The surface we are looking at belongs to a ribonuclease P protein component from Chromatiales. Our binder, an antibody Fv, covered a partly charged loop near the start of the target sequence, the adjoining strand, and a helix bearing aromatic side chains.

The target: MVLYRPNDLDRPRLGLAIAKKCARRAVERNRLKRLARESFRRAYYRLPAVDIVVLCAQGAPQESNQRLFDVLERAWAHIGTSSCVES

The starting design: VH: QVQLVQSGAEVKKPGASVKVSCKASGYTDTEYAMHWVRQAPGQRLEWMGDIDYEYDVPGYNQKFKGRVTITRDTSASTAYMELSSLRSEDTAVYYCARKHRFRIDSWGQGTLVTVSS VL: DIVMTQSPLSLPVTPGEPASISCRSRQSLVNSNGNIALAWYLQKPGQSPQLLIYKGSNRFSGVPDRFSGSGSGTDFTLKISRVEAEDVGVYYCFQYLRKPSTFGGGTKLEIK

The two are predicted to dock like this:
């Protein structure tokens, strides 16, 4: 799950909230964090000036890397075409 | 004061590559970016690309179409710009420039790269 | 790419007199926060560029108050209220709203 809101900067920023109750093992949390960071880096210059938080959804640790990248890419695309603000 | 010191002038043949370094002193390099700008003789300033220091994300002017690579070495407080497949029209002074907060406010001394056959 | 057009290309000025430099962008430079993503630089002869104005009108630290920037979404002006000999050089406007960031063609300020 991806939340975002406009910031007062000229670049996007990424926050990660990968809770233990969603990914109990440290290796699972680190995997999800690495995937999110890499996906964000690939989308960086396509994103508006928003602060983004990536949350762990139920079942995310069991998804393949490709599936998680695909989900994240769709999320970045929605942010890039949206003027909506989520608080 | 922040200072940006660039590597020295270079003479290259067409088809070669050049790698210009930019060493920063007087600050940490977190939370800002390094930009690369060139100026051919008698021409306007031209933005080549940058690298964001928080996420290590380079961005490029598509005019250079994959010939430019921007990197940095955090431990040495140094950014690099490499331009490959050099042509005579790449003869220019190459600048690094630091973005702090919302502004590009410090520039290196410039590095002359001359491409001659 | 956002095309930036400056005028005049050359600006001879008598010391002590005002100078005005225009910059037009093909697209609005107002970002999502309402801030203007436009800067002005001076490149003195033989030197690296130096920042004068950012956000359209904010004077950078150490820049004399005889320099002022103004404008709206596509039309911008740099004014020098009283030109001094040290002000000679080439002035560039610069947009940083969209990448690739782009410079204007430059305005060469000279002393008559």
């Amino acid at each position: 799950m991806v939340l975002y809101r406009p910031n007062d900067l000229d670049r996007p920023r990424l926050g990660l909230a990968i809770a233990k109750k969603c990914a109990r093992r440290a290796v699972e949390r680190n995997r999800l964090k690495r995937l999110a960071r890499e996906s964000f880096r690939r989308a960086y210059y396509r994103l508006p000036a928003v602060d983004i938080v990536v949350l762990c959804a139920q079942g995310a640790p069991q998804e393949s890397n490709q599936r998680l990248f695909d989900v994240l890419e769709r999320a970045w695309a929605h942010i890039g075409t949206s003027s909506c603000v989520e608080s | 004061q922040v200072q940006l010191v660039q590597s020295g002038a270079e003479v290259k043949k067409p088809g070669a590559s050049v790698k210009v370094s930019c060493k920063a002193s007087g600050y940490t390099d977190t939370e800002y970016a390094m930009h690369w700008v060139r100026q051919a003789p008698g021409q306007r300033l031209e933005w080549m690309g940058d690298i964001d220091y928080e996420y290590d994300v380079p961005g490029y002017n598509q005019k250079f179409k994959g010939r430019v690579t921007i990197t940095r070495d955090t431990s040495a407080s140094t950014a690099y710009m490499e331009l490959s497949s050099l042509r005579s029209e790449d003869t220019a002074v190459y600048y690094c420039a630091r973005k702090h907060r919302f502004r590009i406010d410090s520039w290196g001394q410039g590095t002359l790269v001359t491409v001659s056959s | 790419d956002i095309v930036m057009t400056q005028s005049p290309l050359s600006l001879p000025v008598t010391p002590g007199e005002p100078a005005s430099i225009s910059c037009r962008s093909r697209q609005s430079l107002v970002n999502s926060n309402g801030n203007i993503a436009l800067a002005w630089y001076l490149q003195k002869p033989g030197q690296s560029p130096q920042l004068l104005i950012y956000k359209g009108s904010n004077r950078f630290s150490g820049v004399p108050d005889r320099f002022s920037g103004s404008g709206s979404g596509t039309d911008f002006t740099l004014k020098i209220s009283r030109v001094e000999a040290e002000d000679v050089g080439v002035y560039y406007c610069f947009q940083y709203l969209r990448k690739p960031s782009t410079f204007g063609g430059g305005t060469k300020l000279e002393i008559k």

Nothing here was measured: every structure and every effect on binding is a prediction. Binder residues carry HC or LC for the heavy or light chain, numbered sequentially along each, and residues without a prefix belong to the target. Each trial was compared with the reference, meaning the best design up to that point.

## Trial 1: HC P58A

We begin in CDR-H2 with HC P58A, at a proline that only grazed Tyr45. Seemingly, the variant's predicted affinity was higher than that of the starting design, and it became the reference. The alanine also just grazed Tyr45, but HC Asp50 now lay against that ring. Removing proline's backbone constraint may have let the loop settle around the tyrosine.

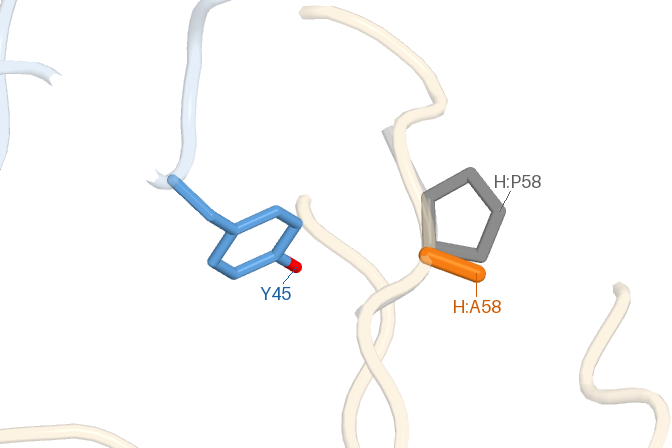
HC P58A beside Tyr45, with the old side chain in gray, the new one in orange and target residues in blue. In every panel, a dashed line is a polar contact in that particular model; the text counts only contacts that most of the models share.

## Trial 2: HC D52K, HC F102M, LC R98K

HC Asp52 formed a salt bridge with Arg11 and both hydrogen-bonded to and leaned on Tyr44. HC Phe102 brushed Asp8 and Asp10, and LC Arg98 brushed Val85. With all three mutated, modelled binding deteriorated sharply, and no bound arrangement could be trusted. A lysine facing Arg11 would turn attraction into repulsion, a plausible cause, though it was not tested alone.

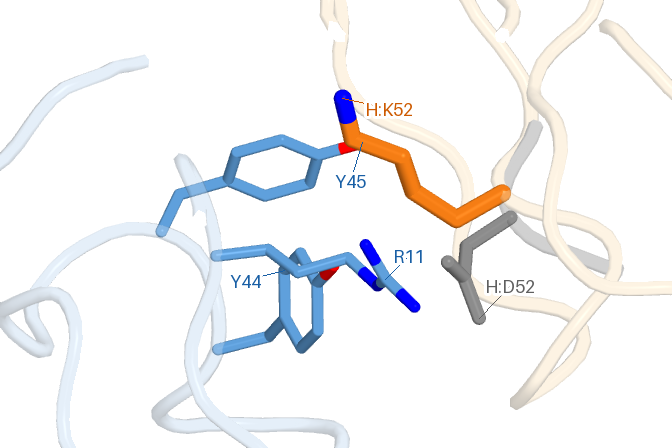
HC D52K with Arg11, Tyr44 and Tyr45.

## Trial 3: LC A37F

LC Ala37, in CDR-L1, had no steady contact with the target. Applied to this binder, A37F was predicted to be about neutral, so the reference stood. The new ring reached Leu9 and Asp10, while HC Tyr55 lost its packing against Leu14. The gain and the loss may have cancelled.

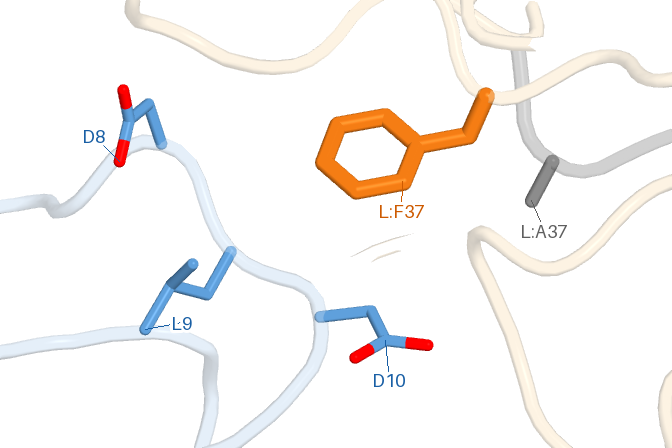
LC A37F with Asp8, Leu9 and Asp10.

## Trial 4: LC N33Y, LC Y96F, LC K99M

LC Asn33 hydrogen-bonded to the backbone of Asn7 and Leu9, LC Tyr96 lightly touched Asp10, and LC Lys99 rested on Tyr45. The bottom line on these mutations was greatly improved predicted binding, and all three were carried forward.

LC Tyr33 spread across Pro6, Asn7 and Asp8, while LC Phe96 and LC Met99 kept their predecessors' contacts. HC Asp50 added a backbone hydrogen bond with Tyr45, and HC Phe102 added one with Asp10, along with packing there. Broader coverage of the loop and an uncharged neighbour for Tyr45 could both have helped, but we cannot divide the credit.

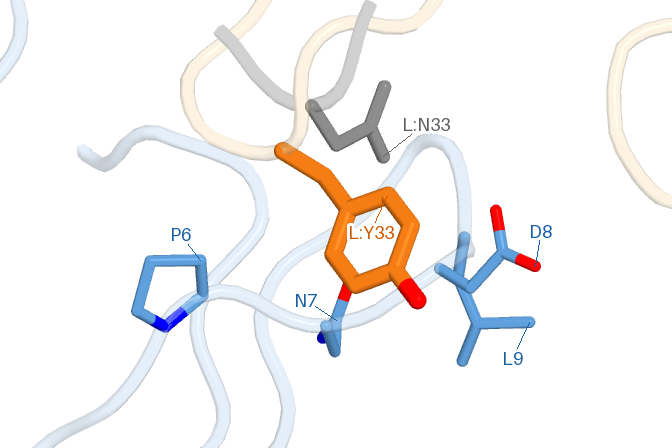
LC N33Y with Pro6, Asn7, Asp8 and Leu9.

## Trial 5: HC D52W, HC K99H, LC M99L

HC Asp52 was salt-bridged to Arg11 and HC Lys99 to Asp10, while LC Met99 lay on Tyr45. If you made these mutations, expected binding went down steeply, and the complex could not be modelled reliably. Tryptophan has no charge and histidine is mostly neutral, so the likely cost was the pairing with those neighbouring, oppositely charged target residues.

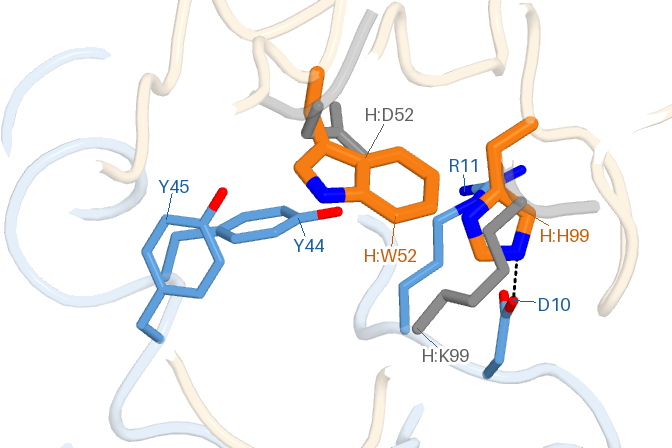
HC D52W and HC K99H with Asp10, Arg11, Tyr44 and Tyr45.

## Trial 6: HC R101V

HC Arg101, in CDR-H3, lay against Leu9. The outcome of R101V for predicted engagement of the target was a loss. Valine still met Leu9, and LC Phe96 even moved onto Asp10, so the contacts do not explain it. Perhaps arginine's reach or charge suited a loop carrying Asp8 and Asp10.

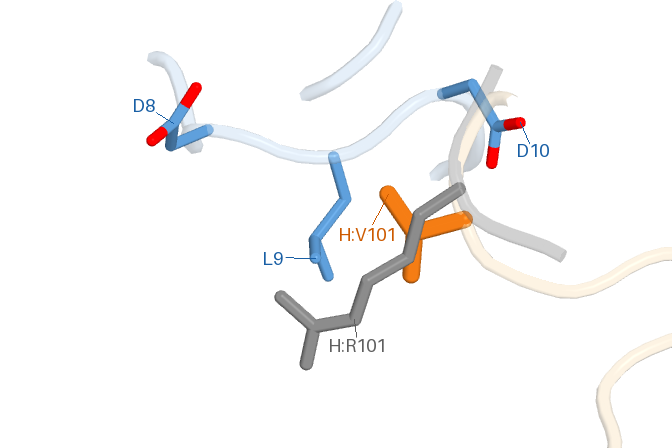
HC R101V with Asp8, Leu9 and Asp10.

## Trial 7: HC V57L, HC G59L, LC R98I

HC Val57 nestled among Arg41, Tyr44 and Tyr45, and both it and HC Gly59 made backbone hydrogen bonds with Tyr45. LC Arg98 skimmed Cys84. The variant's computed affinity appeared far lower than the reference's, with no dependable placement on the target. Larger side chains may have crowded a loop whose backbone approached the helix closely.

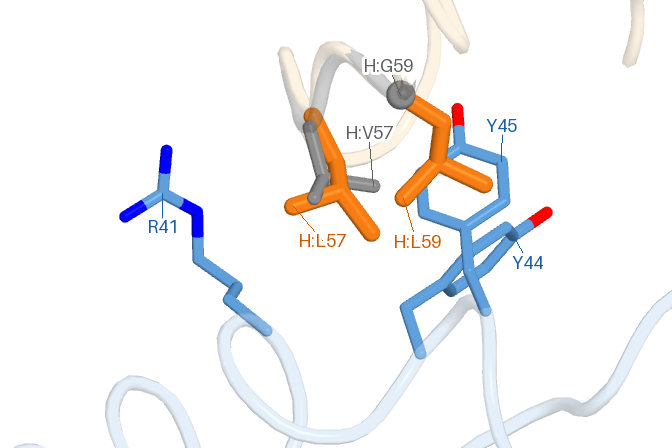
HC V57L and HC G59L, laid onto the reference pose, with Arg41, Tyr44 and Tyr45.

## Trial 8: HC Y55K, HC G59D, LC S32V

HC Tyr55 touched Arg13, Leu14, Phe40, Arg41 and Tyr44, and hydrogen-bonded to the Leu14 backbone. HC Gly59 bonded to Tyr45, and LC Ser32 to the Ala49 backbone. With these mutations, predicted binding fell heavily, leaving no credible complex. Replacing an aromatic ring with a positive charge between arginines looks costly, although either other mutation could have contributed.

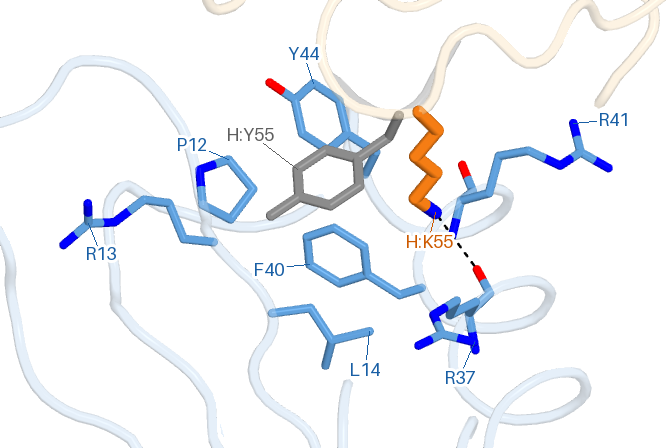
HC Y55K with Arg13, Leu14, Phe40, Arg41 and Tyr44.

## Trial 9: HC D50I, LC N35F, LC M99T

HC Asp50 held Tyr45 through hydrogen bonds and packing, LC Asn35 hydrogen-bonded to Asp8, and LC Met99 flanked Tyr45. Together, the mutations were predicted to be detrimental.

HC Ile50 kept only the packing, LC Phe35 lay on Asp10, and LC Thr99 hardly reached Tyr45. HC Asp52 gained a backbone hydrogen bond with Tyr45 but lost its salt bridge to Arg11. HC Gly59 lost its bond to Tyr45, and HC Arg101 left Leu9. Nonpolar contact apparently could not replace the polar network.

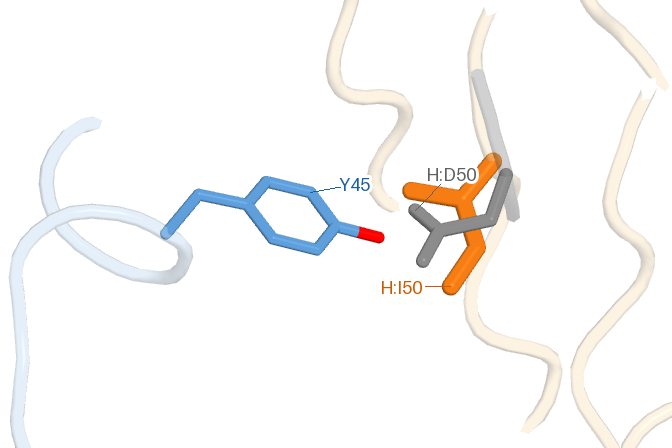
HC D50I beside Tyr45.

## Trial 10: HC I104M, LC Y33N, LC L97I

LC Tyr33 covered Pro6, Asn7 and Asp8, whereas HC Ile104 and LC Leu97 made no lasting target contact. The bottom line was predicted binding essentially unaffected, and the reference was kept.

The restored asparagine touched Asn7 and regained its bonds to the Asn7 and Leu9 backbone; the other new residues stayed clear of the target. HC Glu31 gained a salt bridge with Arg13, while backbone hydrogen bonds from HC Asp50 to Tyr45 and LC Asn31 to Leu9 disappeared. This cautions us against crediting trial 4 to the tyrosine alone.

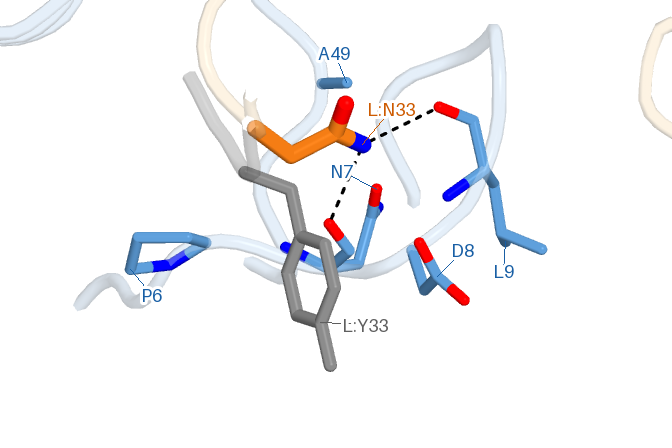
LC Y33N with Pro6, Asn7, Asp8, Leu9 and Ala49.

## Trial 11: HC A58Q, HC G59R, LC F96L

HC Ala58 skimmed Tyr45, HC Gly59 bonded to it through the backbone, and LC Phe96 brushed Asp10. If you made this set, modelled binding went a long way down.

HC Gln58 remained peripheral, HC Arg59 traded the hydrogen bond for packing on Tyr45, and LC Leu96 lost touch with the target. HC Asp50 lost its packing and backbone bond with Tyr45, and HC Asp52 its salt bridge. A side chain in place of the glycine may have displaced CDR-H2, consistent with trials 7 and 8, though that change was never isolated.

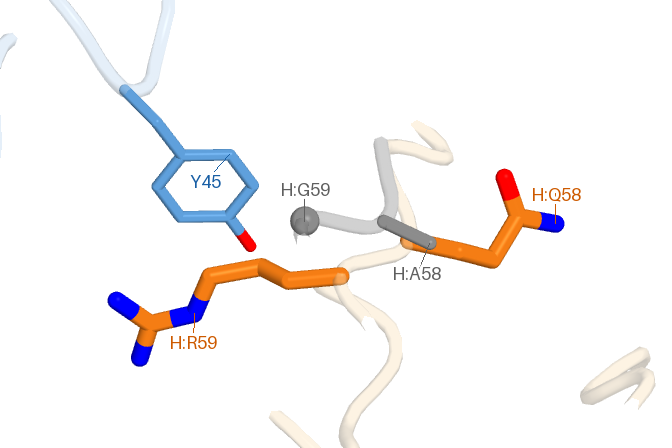
HC G59R and HC A58Q beside Tyr45.

## Trial 12: LC M99F

LC Met99, in CDR-L3, sat against Tyr45. The outcome of M99F for computed engagement was no real change, and methionine stayed. Phenylalanine made the same contact, LC Phe96 settled onto Asp10, and LC Asn31 lost its bond to the Leu9 backbone. Either large nonpolar side chain seemed to serve here.

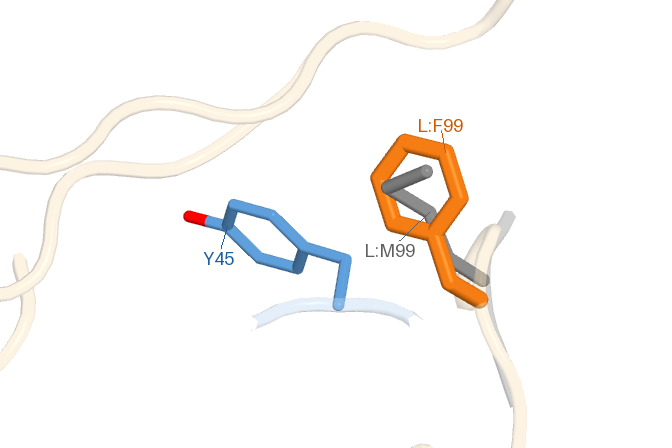
LC M99F beside Tyr45.

## Trial 13: HC D52E, HC V57M, LC M99F

HC Asp52 engaged Arg11 and Tyr44, HC Val57 met Arg41, Tyr44 and Tyr45, and LC Met99 met Tyr45. Seemingly, this variant's predicted affinity was much lower than the reference's.

HC Met57 and LC Phe99 preserved their contacts. HC Glu52 kept Tyr44 but lost the salt bridge to Arg11, and HC Asp50 lost its backbone bond with Tyr45. Since LC M99F alone was neutral, suspicion falls on the HC pair. Glutamate keeps the charge, but its extra carbon may have misplaced it.

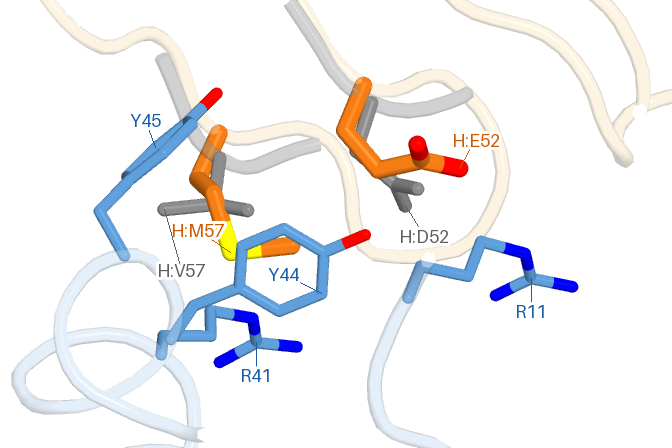
HC V57M and HC D52E with Arg11, Arg41, Tyr44 and Tyr45.

## Trial 14: HC Y55S

HC Tyr55 spanned strand and helix, from Arg13 and Leu14 to Phe40, Arg41 and Tyr44. With Y55S alone, predicted binding deteriorated severely, and the binder's position became uncertain. Serine retains a hydroxyl, but presumably could neither fill the ring's space nor reach the Leu14 backbone.

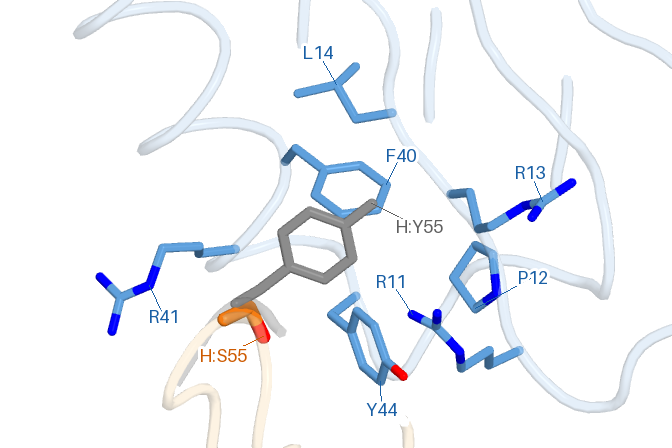
HC Y55S, laid onto the reference pose, with Arg13, Leu14, Phe40, Arg41 and Tyr44.

## Trial 15: HC A33T, HC R103K, LC A37F

None of HC Ala33, HC Arg103 and LC Ala37 touched the target consistently. Applied together, the mutations were predicted to be beneficial, and all three entered the reference.

HC Thr33 grazed Tyr44, LC Phe37 lay on Asp10, and HC Lys103 made no steady contact. Backbone hydrogen bonds were lost from HC Asp50 to Tyr45, LC Asn31 to Leu9 and LC Ser32 to Ala49, so the contacts do not readily explain the gain. LC A37F had been neutral in an earlier design, suggesting a role for its companions or the changed background.

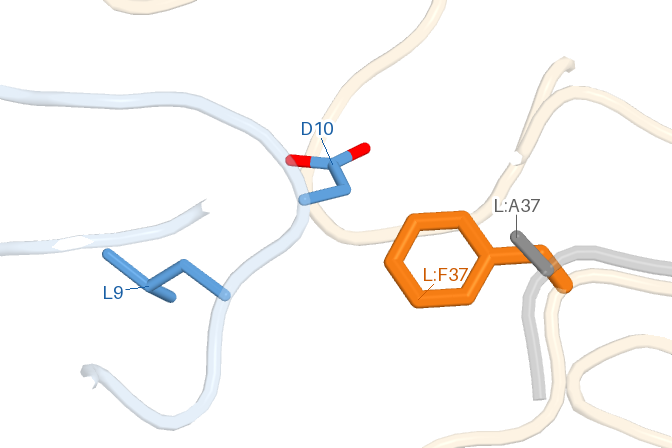
LC A37F with Leu9 and Asp10.

## Trial 16: HC V57D, LC N31H, LC F37K

HC Val57 fitted among Arg41, Tyr44 and Tyr45, LC Asn31 brushed Ala49, and LC Phe37 covered Asp10. The bottom line was far poorer predicted binding, without a trustworthy model of the complex. Burying a carboxylate against tyrosine rings may have been costly even with Arg41 nearby, but the LC mutations could share the blame.

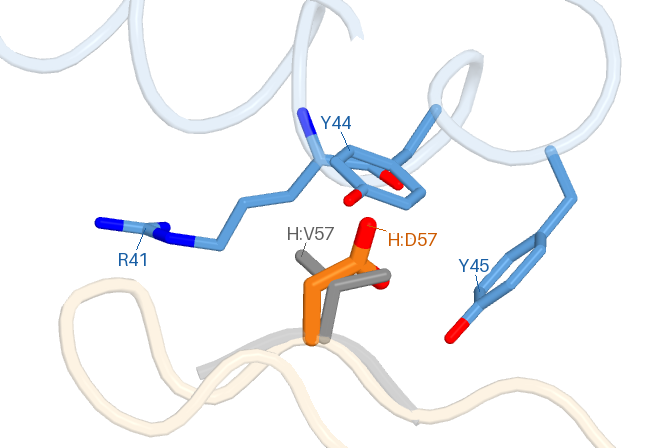
HC V57D, laid onto the reference pose, with Arg41, Tyr44 and Tyr45.

## What the target wants

The best design came from trial 15: VH: QVQLVQSGAEVKKPGASVKVSCKASGYTDTEYTMHWVRQAPGQRLEWMGDIDYEYDVAGYNQKFKGRVTITRDTSASTAYMELSSLRSEDTAVYYCARKHRFKIDSWGQGTLVTVSS VL: DIVMTQSPLSLPVTPGEPASISCRSRQSLVNSYGNIFLAWYLQKPGQSPQLLIYKGSNRFSGVPDRFSGSGSGTDFTLKISRVEAEDVGVYYCFQFLRMPSTFGGGTKLEIK

It carried HC A33T, P58A and R103K, with LC N33Y, A37F, Y96F and K99M. Its interface was modelled with confidence, and its predicted binding was far better than at the start.

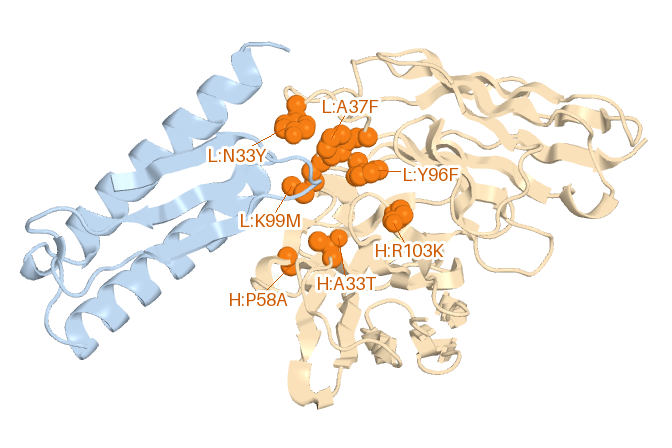
The whole final complex, with the target in pale blue, the binder in pale orange and side chains that differ from the start as orange spheres.

The predictions favored keeping CDR-H2 close against the helix and strand. HC Tyr55 had the clearest case, supplying a large ring and a hydrogen bond to Leu14. Around Tyr45, they favored a hydrogen-bonding HC Asp50, compact HC Val57, alanine over proline at HC 58, glycine at HC 59, and methionine or phenylalanine at LC 99.

Along the target's loop, they favored complementary charges: HC Asp52 and HC Glu54 facing Arg11, and HC Lys99 facing Asp10. HC Arg101 beat valine beside Leu9, despite lying near Arg13 in the best design. HC Phe102, LC Tyr33 and LC Phe37 provided aromatic cover, and LC Asn35 bonded to Asp8, though neither LC ring showed a benefit by itself.

The predictions argued against shrinking HC Tyr55 and, less certainly because those mutations came in groups, against altering HC Asp52, enlarging or charging HC 57 and 59, or trading the hydrogen bonds around Tyr45 for bulk.